Engineer: The target is a bacterial FR47-like protein: MIKTLTLDEIEKYKGEMAKIYKEVFKSDDFSANFLITRIDDSLKNNIKIVGAFENEKLIGFVYGFDFLKENWWAMQVDSQLPKGIDWYKNTFELNELAVLENYQGKGYGKKLMKCLIENLGNDKILLSTKKFNNDKIINFYHKLGFEDLVNPFEYPNGDYETSIILCFKK

The starting minibinder is: MKIEVVINVGEKVVTFNPEDLEELAEAILDFVEEYFKDGNPEEVKIIVKNKEKFSDSKLKRVIRDLEEYLQSRGYNVTFKLVKE

Analyst: All structures and outcomes here come from computation, not from experimental measurement.

Engineer: The first round is Leu21Val/Ile63Val, in the binder's first and second helices. Leu21 rests against target Asp28, and Ile63 grazes target Tyr160. What happens?

Analyst: Predicted affinity is essentially unchanged, so the parent sequence stays. Val21 still meets Asp28 and Val63 settles against Tyr160, though binder Arg64 loses its hydrogen bond to target Tyr155. Both positions seem to tolerate a smaller aliphatic side chain.

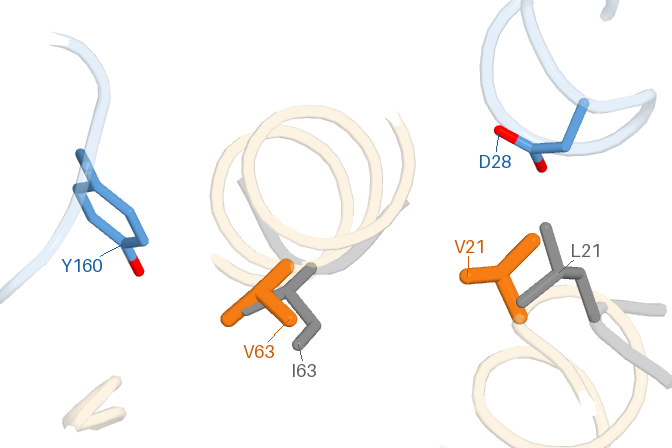
Leu21Val/Ile63Val near target Asp28 and Tyr160, with old side chains gray, new ones orange and target residues blue. Only one of the repeated predictions is pictured each time, with dashes for its possible hydrogen bonds; some don't hold up in repeat predictions, and the text doesn't count them.

Engineer: What about Glu22Lys/Glu67Val? Glu22 sits near the like charge of target Asp29. Glu67, in the second helix, hydrogen-bonds to target Asn157 and Tyr160.

Analyst: This is a poorer predicted binder. Lys22 finds no stable partner, and Val67 lies against target Trp72, unable to make glutamate's hydrogen bonds. Binder Phe79 also loses its backbone bond to Asn157. Those losses may outweigh any relief from charge repulsion.

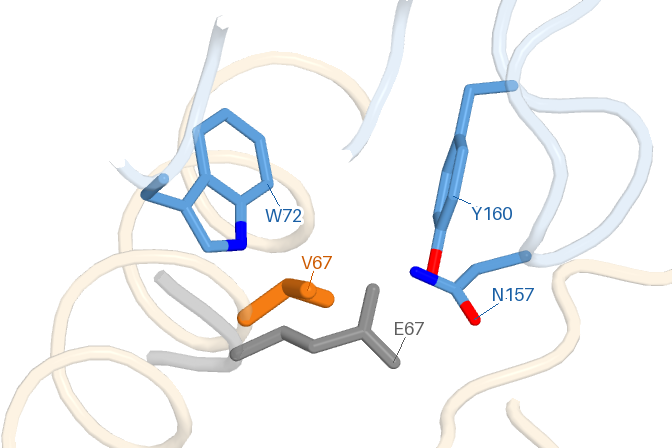
Glu67Val with target Trp72, Asn157 and Tyr160.

Engineer: Next is Arg61Ser/Ile63Phe, both in the second helix. Arg61 hydrogen-bonds to target Tyr21 and leans on target Phe25 and Ser31, while Ile63 only brushes Tyr160.

Analyst: Predicted affinity falls sharply. Neither new residue holds a contact with the target. Serine is probably too short to reach arginine's partners, though the phenylalanine may share the blame.

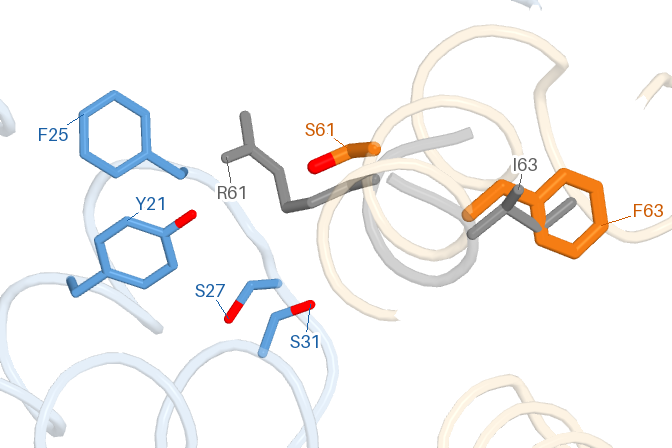
Arg61Ser/Ile63Phe with target Tyr21, Phe25 and Ser31.

Engineer: And Arg61Tyr/Arg73Val? Arg61 has those same partners, and Arg73, farther along the helix, forms a salt bridge with target Asp41.

Analyst: It is far less likely to bind, by the model. No reliable bound arrangement emerges, so the new contacts are unknown. Removing two positive charges that face an acidic target is a plausible cause.

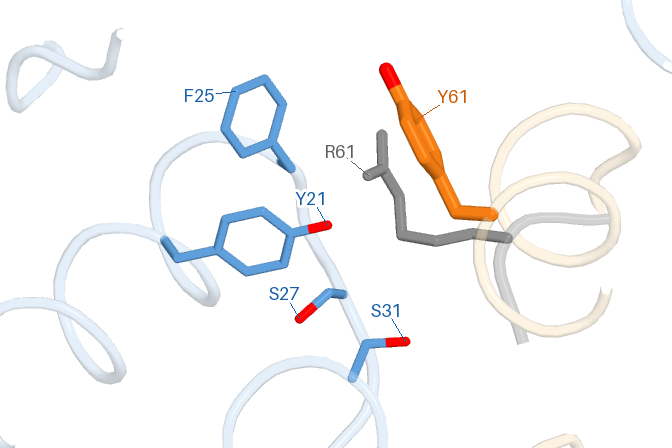
Arg61Tyr with target Tyr21, Phe25 and Ser31.

Engineer: Val62Ala/Leu66Val changes two second-helix residues, which rest on target Asp28 and Phe30 respectively. How does it fare?

Analyst: It underperforms badly in silico. Ala62 only skims target Asp28 and Ser31, while Val66 still reaches Phe30. Binder Ser57 and Lys60 gain contacts, but Arg61, Arg64 and Tyr69 each lose one. Shrinking both side chains may change how the helix seats.

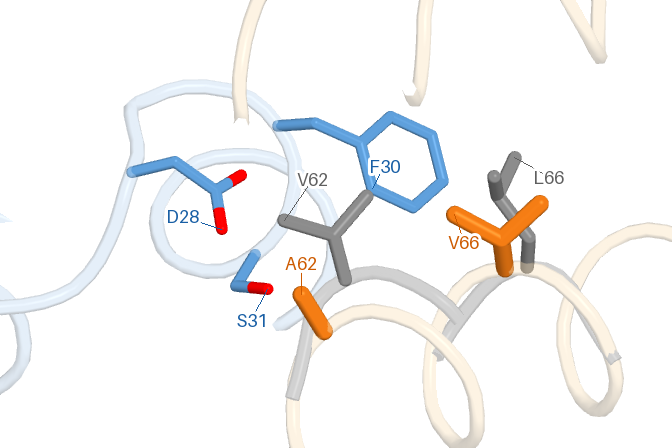
Val62Ala/Leu66Val with target Asp28, Phe30 and Ser31.

Engineer: Now Ile63Phe/Glu67Lys. Both original residues face target Tyr160, Ile63 loosely and Glu67 with a hydrogen bond, plus another to target Asn157.

Analyst: The pair is expected to reduce affinity. Phe63 makes no lasting contact. Lys67 meets target Trp72 and forms a salt bridge with target Asp159, but glutamate's hydrogen bonds disappear, as do the salt bridges from binder Asp65 and Glu68 to target Arg38. One new ion pair apparently cannot cover that cost.

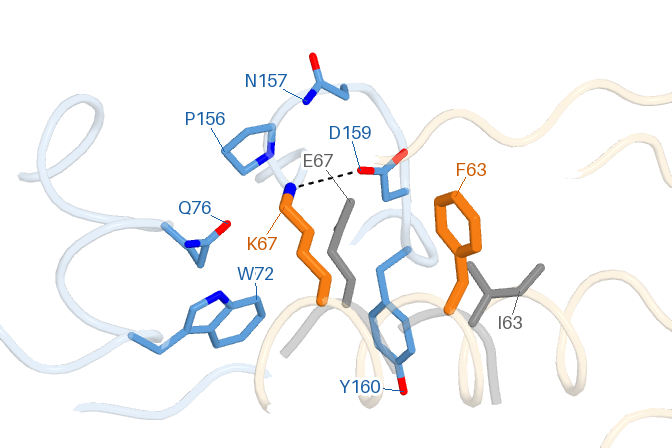
Glu67Lys/Ile63Phe with target Trp72, Asn157, Asp159 and Tyr160.

Engineer: What of Glu67Asn/Ser72Val? Glu67 bonds to target Asn157 and Tyr160, and binder Ser72, on the same helix, lightly touches target Trp72.

Analyst: Predicted affinity falls. Asn67 only grazes Trp72 and Tyr160, and Val72 only grazes Trp72 and target Asp41. Binder strand residues Phe79 and Leu81 lose their backbone bonds to target Asn157 and Asp159. Asparagine is polar, but perhaps too short to hold this loop.

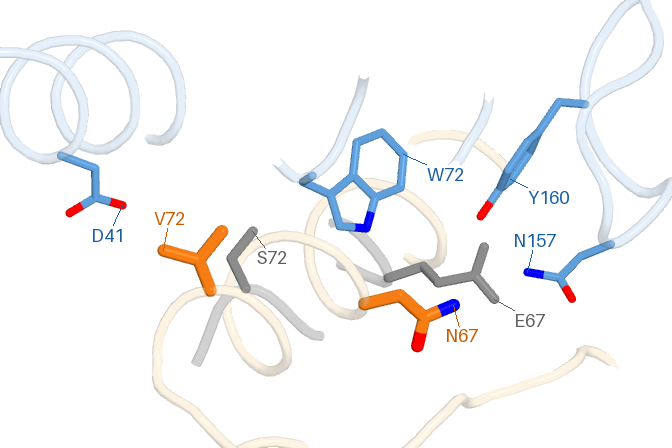
Glu67Asn/Ser72Val with target Asp41, Trp72, Asn157 and Tyr160.

Engineer: Then Ala25Tyr/Asp65Glu. Ala25, in the first helix, touches target Phe30. Asp65, in the second, lies against target Phe30 and Phe34, hydrogen-bonds to Ser31 and pairs with Arg38.

Analyst: That is a much poorer predicted binder. Tyr25 adds contacts with target Asp28 and Ser31. Glu65 bonds to target Tyr21 and Ser31 but gives up Arg38 and Phe30. The larger side chains may crowd this patch, since binder Arg61 and Val62 also lose contacts.

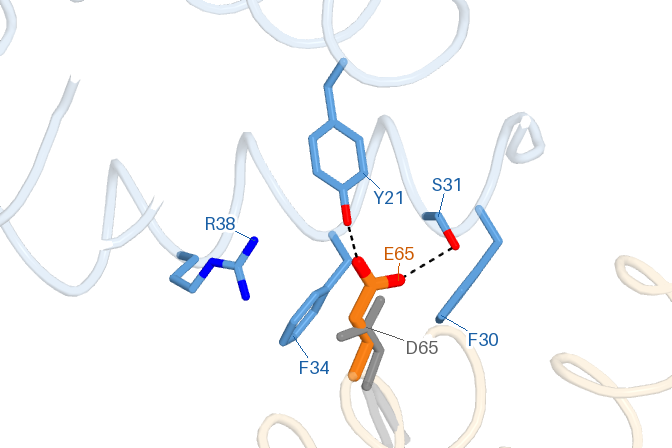
Asp65Glu with target Tyr21, Phe30, Ser31, Phe34 and Arg38.

Engineer: How about Arg64Lys/Asp65Asn? Arg64 lies against target Trp72 and Tyr160 and hydrogen-bonds to Tyr155. Its neighbor Asp65 links target Ser31 and Arg38 beside Phe30 and Phe34.

Analyst: This outperforms in silico and becomes the parent sequence. Lys64 keeps arginine's contacts and also packs against Tyr155. Asn65 hydrogen-bonds to both Ser31 and Arg38, and binder Glu22 gains contacts with target Asp28 and Asp29. A neutral amide may be easier to bury beside aromatic rings, but either mutation could be responsible.

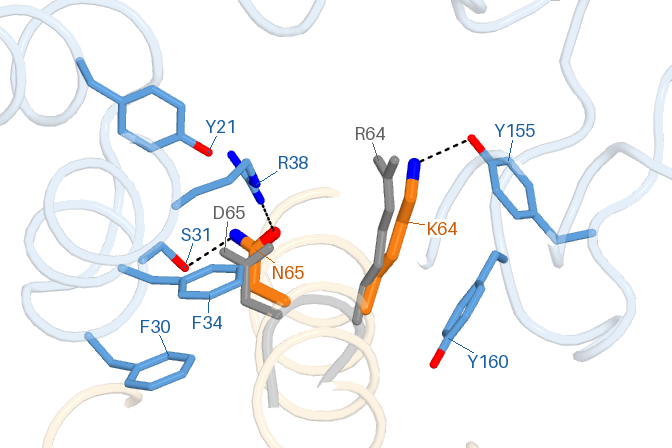
Arg64Lys/Asp65Asn with target Ser31, Phe34, Arg38, Tyr155 and Tyr160.

Engineer: On that background comes Glu22Asn/Ile63Met. Glu22 now touches target Asp28 and bonds to the backbone of Asp29, still close to its negative charge. Ile63 rests on target Tyr160.

Analyst: The combination is expected to enhance affinity, and both mutations join the parent sequence. Asn22 keeps the backbone bond and adds another hydrogen bond to Asp29, probably helped by losing the repulsion. Met63 makes a backbone hydrogen bond with Tyr160. Their contributions cannot be separated.

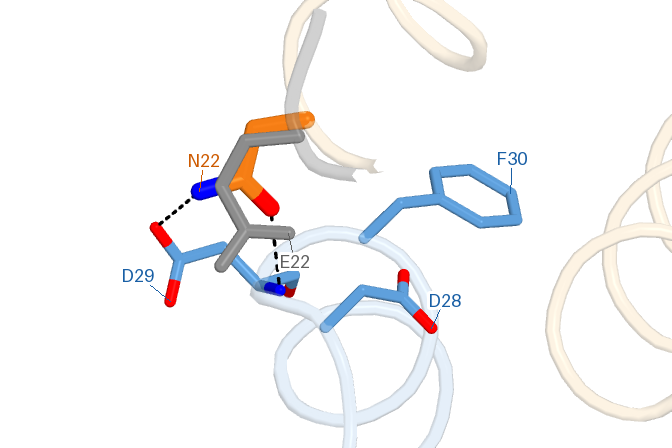
Glu22Asn with target Asp28, Asp29 and Phe30.

Engineer: Next, Asn65Val/Tyr69Thr. These sit a helical turn apart, both against target Phe30 and Phe34, with Asn65 also bonding to Ser31 and Arg38.

Analyst: By the model, it is much less likely to bind, and no dependable complex is predicted. Valine cannot make the amide's hydrogen bonds, and threonine offers far less surface than tyrosine, which together may undo the grip on this patch.

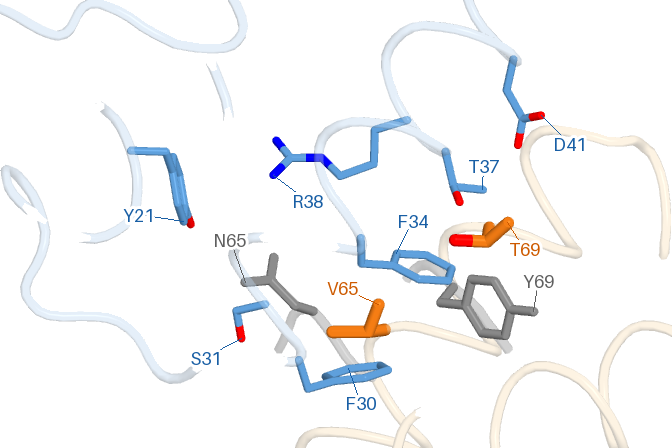
Asn65Val/Tyr69Thr with target Phe30, Ser31, Phe34 and Arg38.

Engineer: What does Asp38Ala/Leu81Phe do? Binder Asp38 is in a loop with no regular target contact. Leu81, on the fourth strand, touches target Asp159 and bonds to it through the backbone.

Analyst: It underperforms in silico. Ala38 stays clear of the target, Phe81 keeps both interactions, and only binder Lys60's contact with target Glu161 is lost. The contacts do not really explain this result.

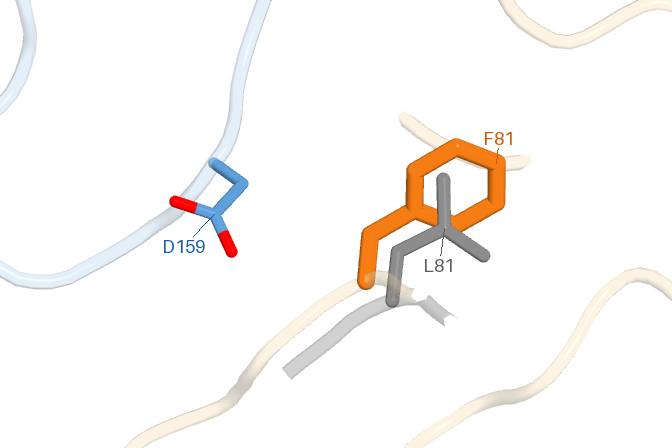
Leu81Phe with target Asp159.

Engineer: And Asn65Ile/Phe79Gln? Asn65 hydrogen-bonds to target Ser31 and Arg38, while Phe79, on the fourth strand, has a backbone bond to target Asn157.

Analyst: Predicted affinity drops. Gln79 preserves the backbone bond. Ile65 fits against target Phe30, Ser31 and Phe34 but makes no hydrogen bonds, suggesting that packing alone is not enough there. Losing the phenylalanine could also matter to the binder's fold.

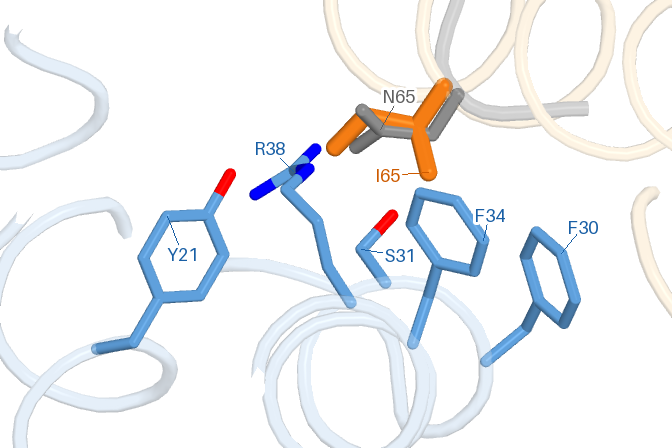
Asn65Ile with target Phe30, Ser31, Phe34 and Arg38.

Engineer: Now Arg61Lys/Leu66Phe. Arg61 bonds to target Tyr21 and lies on Phe25, and Leu66 sits against target Phe30.

Analyst: A large reduction in affinity is expected. Lys61 keeps the charge but hardly reaches either ring, so arginine's longer, broader side chain may be what counts. Phe66 still meets Phe30, but its bulk may displace binder Asn65, which loses target Phe30 and Arg38.

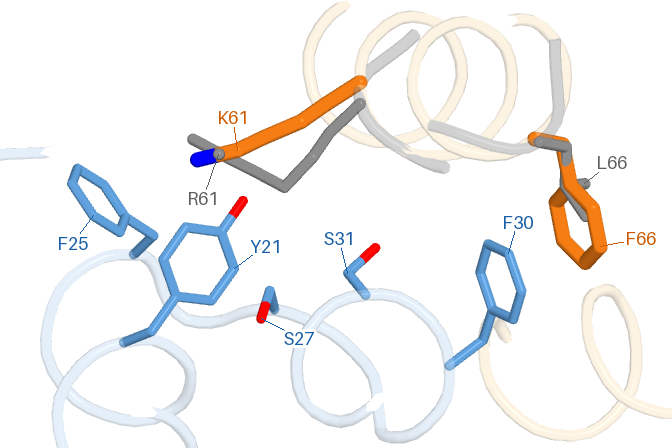
Arg61Lys/Leu66Phe with target Tyr21, Phe25 and Phe30.

Engineer: What about Asn22Gly/Lys60Met? Asn22 hydrogen-bonds to target Asp29, and Lys60, in the second helix, rests against target Glu161.

Analyst: It is a poorer predicted binder. Met60 touches both Tyr160 and Glu161 of the target, but Gly22 loses hold of Asp29. Glycine may also loosen the helix, and methionine removes a positive charge beside an acidic loop.

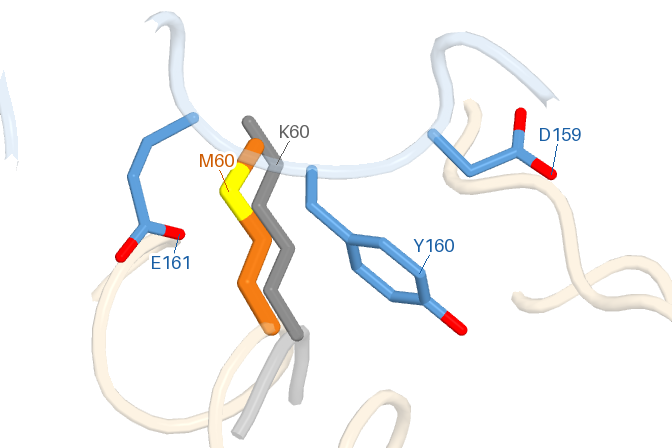
Lys60Met with target Asp159, Tyr160 and Glu161.

Engineer: Then Glu67Tyr/Glu68Val. Glu67 touches target Trp72 and bonds to Asn157 and Tyr160. Glu68 lies against target Phe34 and Trp72 and forms a salt bridge with Arg38.

Analyst: This is less likely to bind, by the model. Both replacements keep their aromatic neighbors but lose the polar links, and binder Asn65 also lets go of Arg38. Binder Ser57 gains hydrogen bonds to target Lys130 and Glu161, apparently too little to compensate.

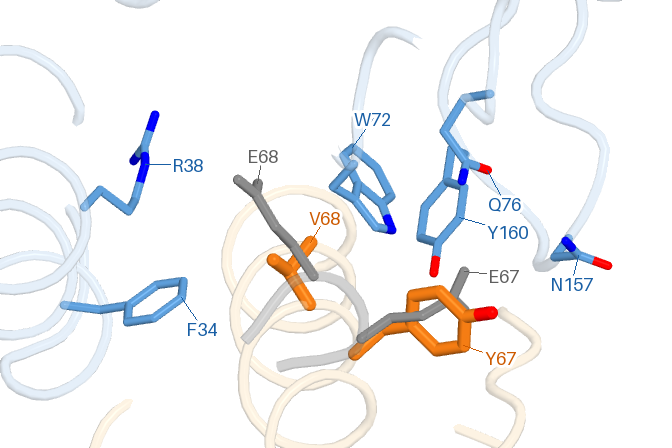
Glu67Tyr/Glu68Val with target Phe34, Arg38, Trp72, Asn157 and Tyr160.

Engineer: Which design is best overall?

Analyst: The one carrying Glu22Asn/Ile63Met/Arg64Lys/Asp65Asn. It is a better predicted binder than the start, with a confidently modelled interface: MKIEVVINVGEKVVTFNPEDLNELAEAILDFVEEYFKDGNPEEVKIIVKNKEKFSDSKLKRVMKNLEEYLQSRGYNVTFKLVKE

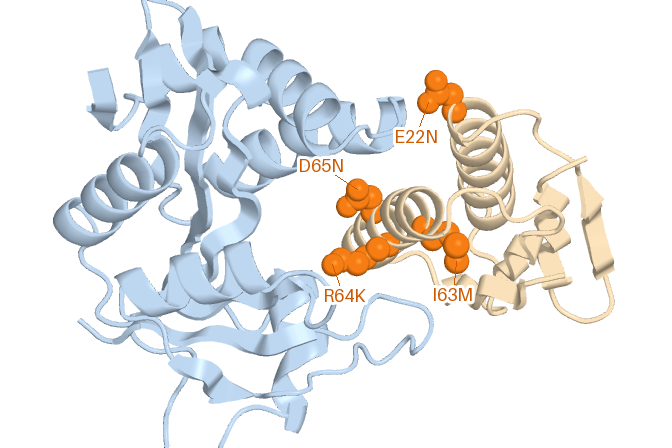
The whole final complex, with the target pale blue, the binder pale orange and side chains that differ from the start as orange spheres.

Engineer: So what does this target want from a binder?

Analyst: The predictions favor an interface carried by the second helix, combining aromatic packing with well-placed polar groups. Mutations came in pairs, so each preference is an inference.

Binder Ala25, Leu29, Leu66 and Tyr69 cover target Phe30. Arg61 reaches target Tyr21 and Phe25, and Lys64 fits against target Tyr155 and Tyr160. Position 65 suits a short polar residue, preferably asparagine, linking target Ser31 and Arg38. Glu67 holds target Asn157 and Tyr160, while Glu68 and Arg73 pair with target Arg38 and Asp41. At the edges, Asn22 suits target Asp29, position 63 accepts aliphatic side chains including methionine, and the backbone at 79 and 81 bonds to the target's loop.

The predictions argue against replacing Arg61 or Glu67, resizing Leu66, placing phenylalanine at 63, or trading the polar links at 65 and 68 for hydrophobic contact alone.